Biochemist: An arginine on a helix of the bacterial ferric uptake regulation protein offers a positive charge to our 70-residue minibinder.

The target is: MQTVIEKLKQFGIQPTPQRIAVAEFVLQTNTHPTADEVWAEVRDRCPTLSRATVYNTLHLFAEKGLLRTQPLKEGVAVFDAHVKPHHHFVDEETGKVYDVPWDAVSVTGEESLTEFEIRDYQVVLRGRRRR

The starting binder is: SRRERELRRALRRAYEDTLDLPPREFYAEFGRRMDEIYEEYHRDPELLAEFNAGHDAYTDEYAERQEARQ

In silico complex, binder last:
């Protein structure tokens, strides 16, 4: 079982106390939080943690590949520790974001897009979750 | 640009004013100063990118200096 400190070092991130505090939350949550939601969750454990430091830390984690950023809400990025390829479903009634397995949907027709070198794609499904 | 140079100077000054503090005090005071700088510059995407790069670099430099002192 790998500690948060070991994981940060694996991704080339120096494990400062503030980075450890942020990582302890974001690496175990499946909620796809925004930066403000991360700050709200961790500031009780790290009272000196500023909003700018949370934004910077999440950006660093995404840059190093520890997290992915997903533009799933207008104007606001969410952060996803599940870095293996997958898609997303956004419930428009609740705002909740769900992971969709890569193989649950497929994209066809991309071979006709010869103008581009396509290295990656993401599918975002929107609607409401069936009750 | 002039705004970029102002930002780099602000980041450097914030670091230079705090780098001799012990770790708990450094992270608190440097973080407070980063909030102030962030509020001034974050709405311009190029300045935000420069802010993030500087914040990372100084944070890493401080941590490396603390390891070297041990």

Structural biologist: That is target R19, in a site facing binder helices 2 and 3. All structures and binding effects here come from computed predictions, not measurements.

Biochemist: Each step builds on the best design so far. What does T59L do?

Structural biologist: Predicted binding is reduced. On helix 3, T59 rests against target T16 and R19, whereas the leucine variant has no reliable placement. Leucine may be too large or too nonpolar there, and threonine stays.

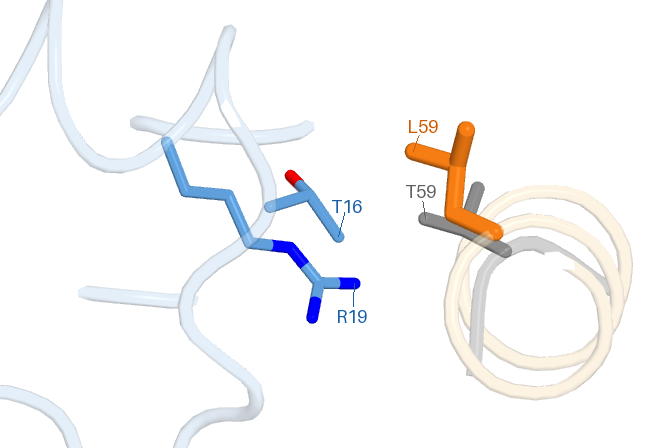
Binder T59L beside target T16 and R19, with the old side chain gray, the new one orange and target residues blue. These views use one predicted model apiece and draw its polar contacts as dashes; only those that persist from model to model count as bonds in the text.

Biochemist: And D56N?

Structural biologist: Predicted binding is improved, so it carries forward. On helix 3, D56 hydrogen-bonds to target N56 and touches target L60, but lies near the target's negative E63. Asparagine hydrogen-bonds to target R19 and N56. In this background, the added bond or relief of repulsion may help.

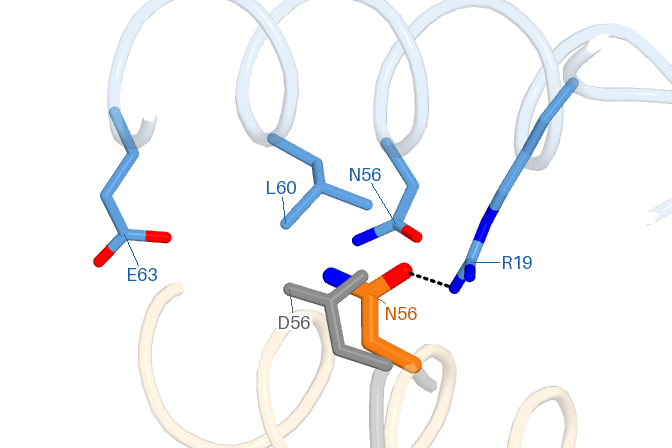
Binder D56N with target R19, N56, L60 and E63.

Biochemist: What about D60H?

Structural biologist: It is predicted to bind far more weakly. D60, on helix 3, forms a salt bridge with target R19, and with histidine no dependable complex emerges. A mostly neutral ring probably cannot replace that negative charge, so D60 remains.

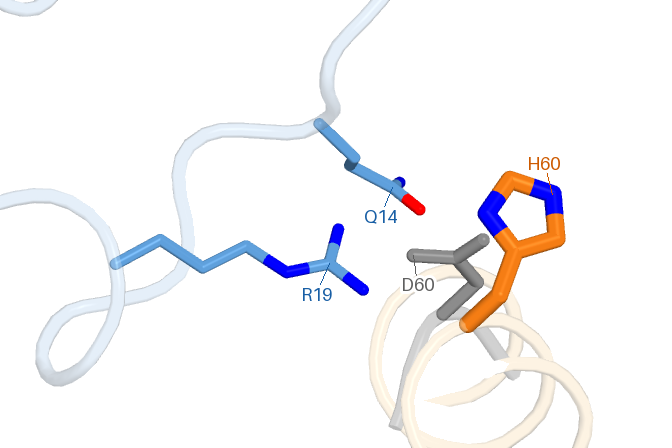
Binder D60H with target Q14 and R19.

Biochemist: How do H55Y and E67K fare together?

Structural biologist: They are predicted to destabilize the complex greatly, and neither is kept. On helix 3, H55 lies against target T53 and N56, while E67 hydrogen-bonds to target Q14. The variant's placement is uncertain; either added bulk or reversed charge could be responsible.

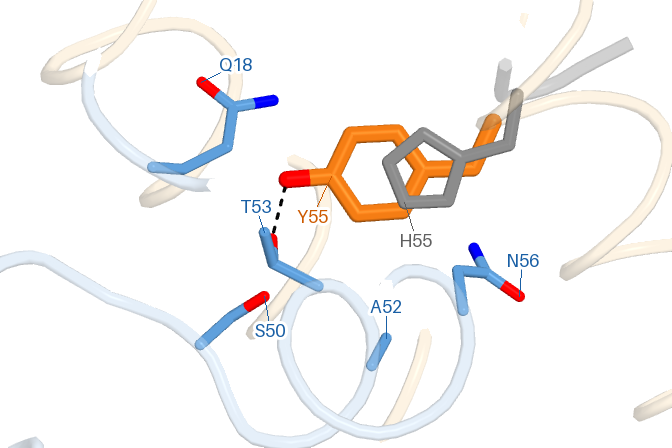
Binder H55Y with target Q18, S50, A52, T53 and N56.

Biochemist: And Y27L with H55A?

Structural biologist: That variant is predicted to bind more tightly and becomes the best design so far. On helix 2, Y27 touches target T16, P17 and Q18, while leucine keeps only Q18. Binder A55 retains contact with target N56 but loses T53. Binder N56 now makes its hydrogen bonds through backbone atoms, and binder Y38 leaves target A52. Smaller side chains may let the helices settle better, though neither replacement earns the credit alone.

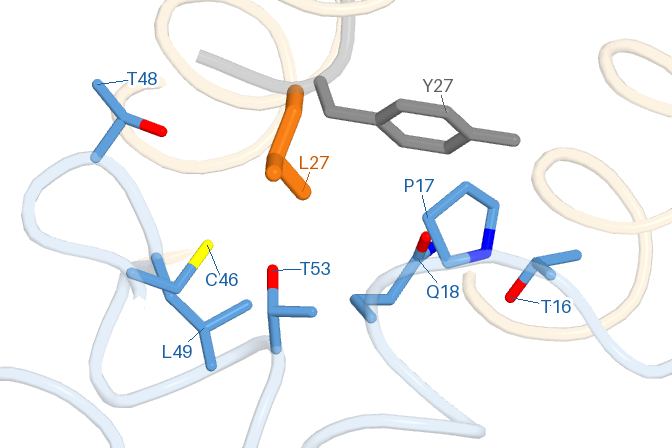
Binder Y27L with nearby target residues including T16, P17 and Q18.

Biochemist: What happens with A63S?

Structural biologist: Predicted binding is essentially unchanged, so alanine stays. On helix 3, A63 only grazes target Q14 and T16. Serine hydrogen-bonds to that glutamine, as does binder E64, and binder D60 now touches it. These bonds may merely replace bonds to water.

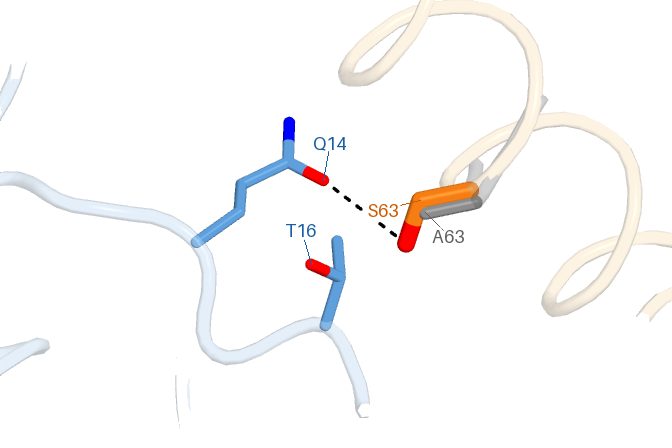
Binder A63S with target Q14 and T16.

Biochemist: And A63I with E64K?

Structural biologist: Predicted binding is sharply reduced, and both are dropped. Isoleucine leans on target T16, while lysine, like glutamate before it, hardly reaches target Q14. Binder L27 gains target P17, but binder N56 loses its backbone hydrogen bond to target R19. Those modest shifts don't clearly explain so large a loss.

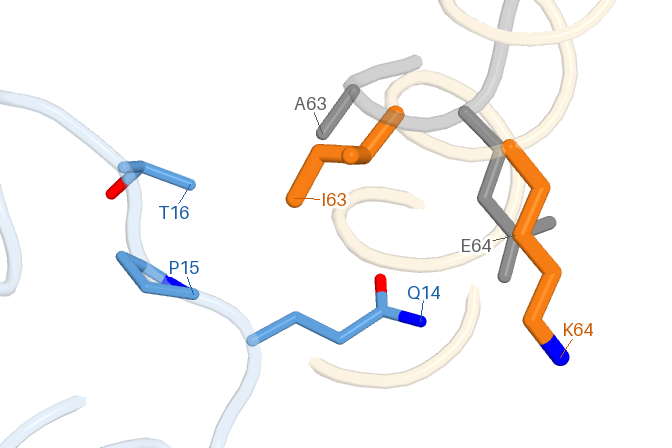
Binder A63I and E64K with target Q14, P15 and T16.

Biochemist: What about L27Y with N56D?

Structural biologist: The pair is predicted to bind much more weakly and is set aside. Binder L27 touches target Q18, and binder N56 engages target R19, N56 and L60. Restoring both starting residues, now alongside A55, leaves no convincing bound arrangement. This step cannot separate their effects.

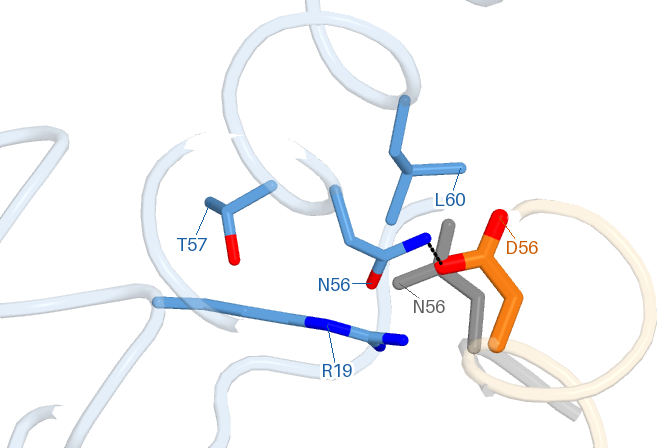
Binder N56D with target R19, N56, T57 and L60.

Biochemist: And A55E with D60T?

Structural biologist: Predicted binding is greatly reduced, so neither carries forward. A55 sits against target N56, and D60 pairs with target R19. The variant cannot be placed reliably. Threonine lacks the charge for that salt bridge, and glutamate may crowd the alanine's space.

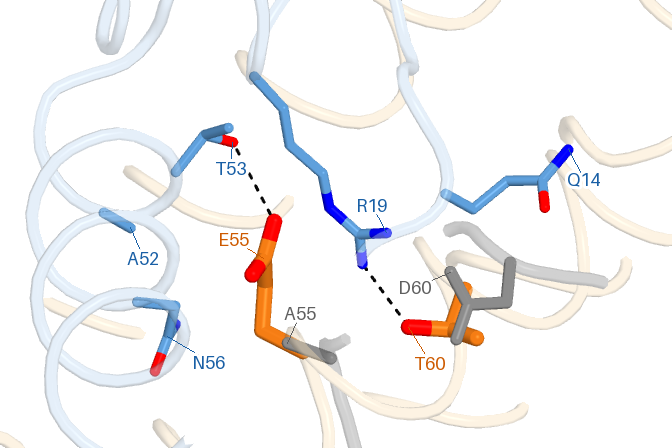
Binder A55E and D60T with target Q14, R19, A52, T53 and N56.

Biochemist: What does A28G do?

Structural biologist: It is predicted to destabilize the complex, so alanine remains. On helix 2, A28 nestles against target T48, which glycine scarcely reaches. Removing the methyl group probably costs packing and may loosen the helix.

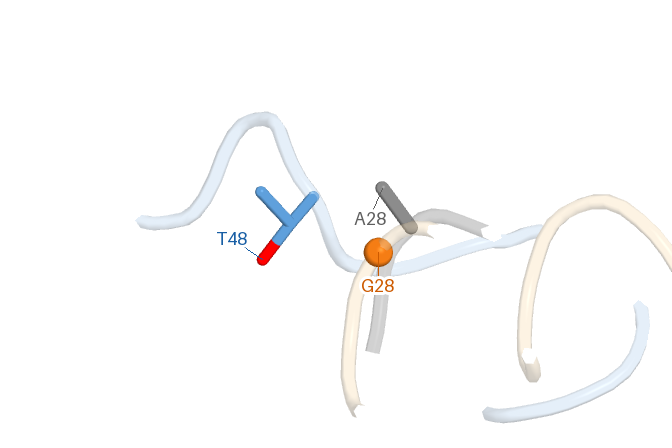
Binder A28G with target T48.

Biochemist: How about L27I with N56D?

Structural biologist: Together they are predicted to stabilize the complex, and both are kept. Isoleucine touches target P17 as well as Q18. Aspartate gives up the bond to target R19, still engages target N56 and L60, and again approaches target E63. Binder M34 and Y38 gain contact with target A52 as binder F51 loses it, and the backbone of binder N52 bonds to target N56.

This variant differs from the L27Y, N56D variant only at position 27, so the predictions clearly prefer isoleucine to tyrosine here, perhaps for its compact, branched shape. Whether aspartate helps or is merely tolerated remains open.

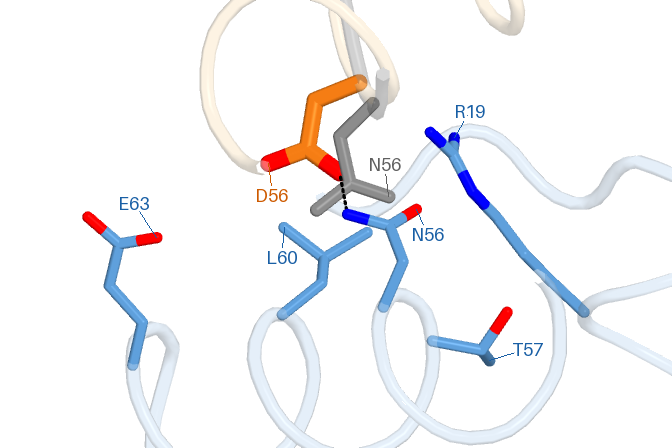
Binder N56D with target R19, N56, T57, L60 and E63.

Biochemist: What about F26L with E64S?

Structural biologist: Predicted binding is much reduced, and both are discarded. F26 on helix 2 only brushes target Q18, as E64 does target Q14, yet the variant has no trustworthy placement. Those faint contacts don't explain the result.

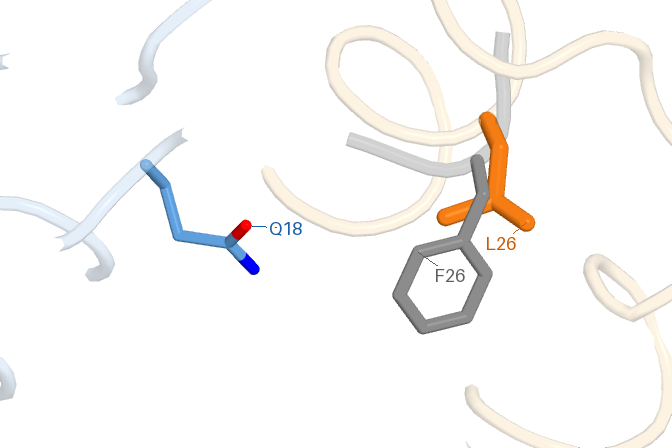
Binder F26L near target Q18, with the variant laid onto the earlier design's pose.

Biochemist: And A28F with E64S?

Structural biologist: This variant is predicted to bind far more weakly and is not kept. No reliable complex emerges. A phenyl ring may not fit where alanine meets target T48, but E64S, near target Q14, is shared with the previous step and could contribute.

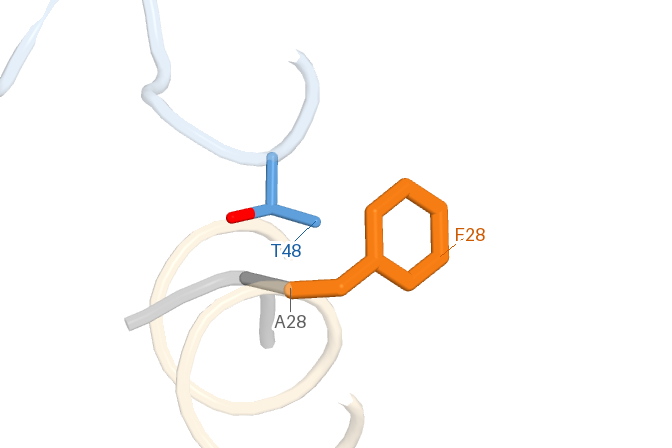
Binder A28F with target T48.

Biochemist: What does A28L do alone?

Structural biologist: It is predicted to destabilize the complex strongly, so A28 stays. Despite its size, leucine makes less contact with target T48, and binder I27 loses target P17. Extra bulk may push helix 2 away. Together with glycine and phenylalanine, this suggests an alanine-sized space.

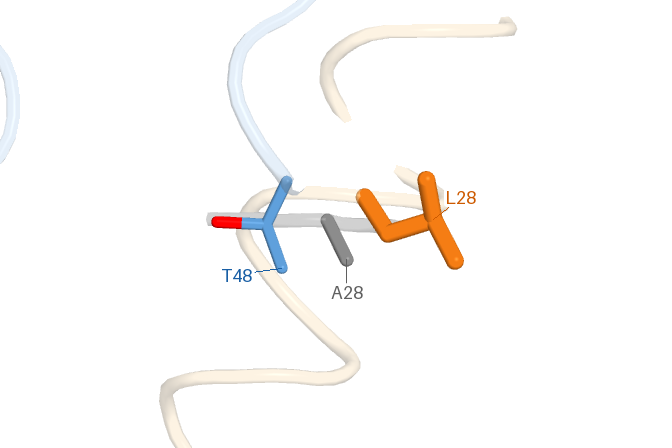
Binder A28L with target T48.

Biochemist: How do D35I and D60L fare?

Structural biologist: Predicted binding is severely reduced, and both aspartates remain. On helix 2, D35 hydrogen-bonds to the backbone of target R51 and A52, while D60 pairs with target R19. Hydrocarbon side chains can do neither, which may explain why the variant finds no definite position.

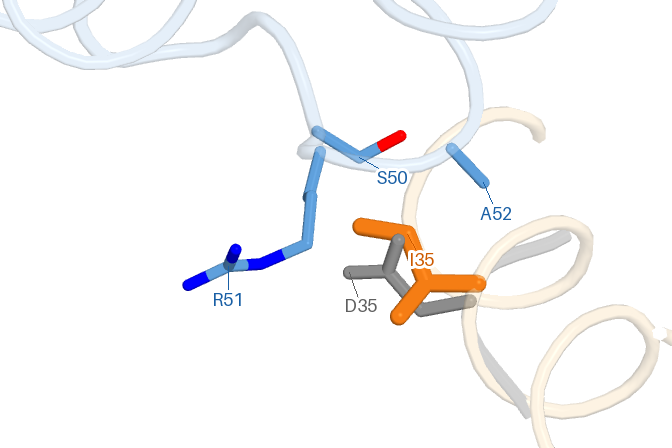
Binder D35I near target S50, R51 and A52, with the variant laid onto the earlier design's pose.

Biochemist: And M34Y with Y38R?

Structural biologist: They are predicted to destabilize the complex greatly and are dropped. On helix 2, M34 lies against target A52 and N56, and Y38 against target A52 and Y55. The new arrangement is uncertain. A rigid ring replacing flexible methionine, or a charge replacing an aromatic face, could disrupt this patch.

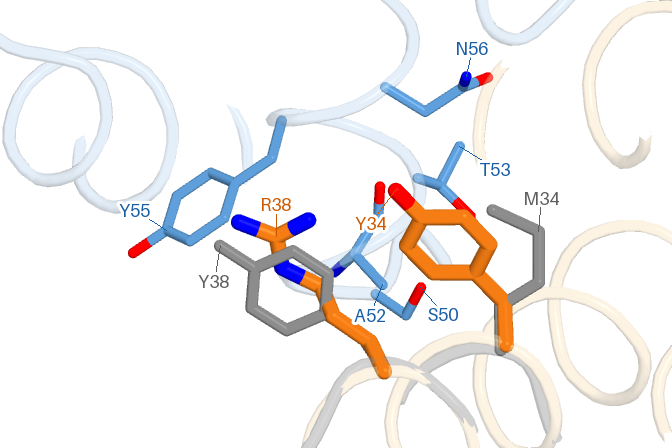
Binder M34Y and Y38R near target S50, A52, T53, Y55 and N56, laid onto the earlier design's pose.

Biochemist: What about N52S with A63L?

Structural biologist: The variant is predicted to bind much more weakly, so neither is retained. On helix 3, N52 hydrogen-bonds to target N56 and touches target H59, while A63 skims target Q14 and T16. Serine may be too short or leucine too bulky, but without a dependable structure both are conjecture.

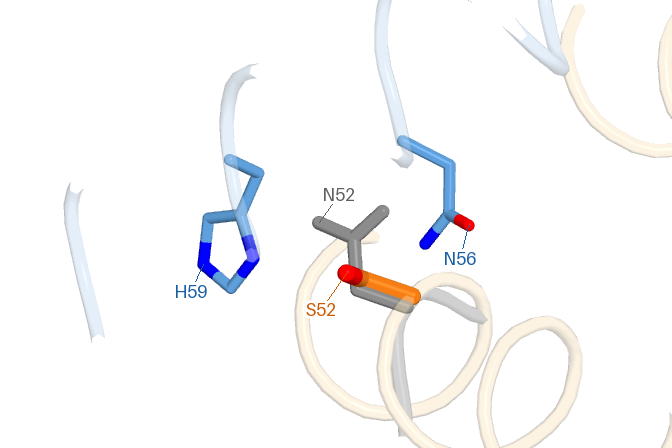
Binder N52S near target N56 and H59, with the variant laid onto the earlier design's pose.

Biochemist: Which design is best overall?

Structural biologist: The one carrying Y27I and H55A relative to the start, with position 56 back at aspartate. It is predicted to bind far more tightly than the starting binder, with a confidently modelled interface.

Its sequence is: SRRERELRRALRRAYEDTLDLPPREFIAEFGRRMDEIYEEYHRDPELLAEFNAGADAYTDEYAERQEARQ

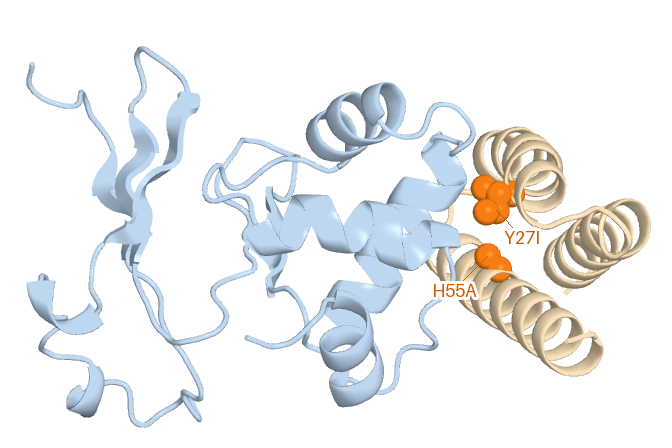
The final complex, with the target pale blue, the binder pale orange and side chains differing from the start as orange spheres.

Biochemist: So what does this target want from a binder?

Structural biologist: On binder helix 2, the predictions favor a compact aliphatic residue such as I27 against target P17 and Q18, and alanine at 28 against target T48. They favor keeping M34 and Y38 around target A52, and D35 bonded to the target backbone. Binder G31, never varied, adds a backbone bond to target S50.

On helix 3, they favor negative D60 facing target R19, with T59 beside it, and polar residues at 52 and 56 bonding to target N56. Both aspartate and asparagine at binder 56 appear in improved designs, as does a small residue at 55 when 27 is aliphatic. They disfavor glycine or bulk at 28, leucine at 59, tyrosine at 27 alongside A55, and losing the charge at 60. The case for binder positions 34, 35, 38, 52 and 55 is less certain, because they change only in paired replacements.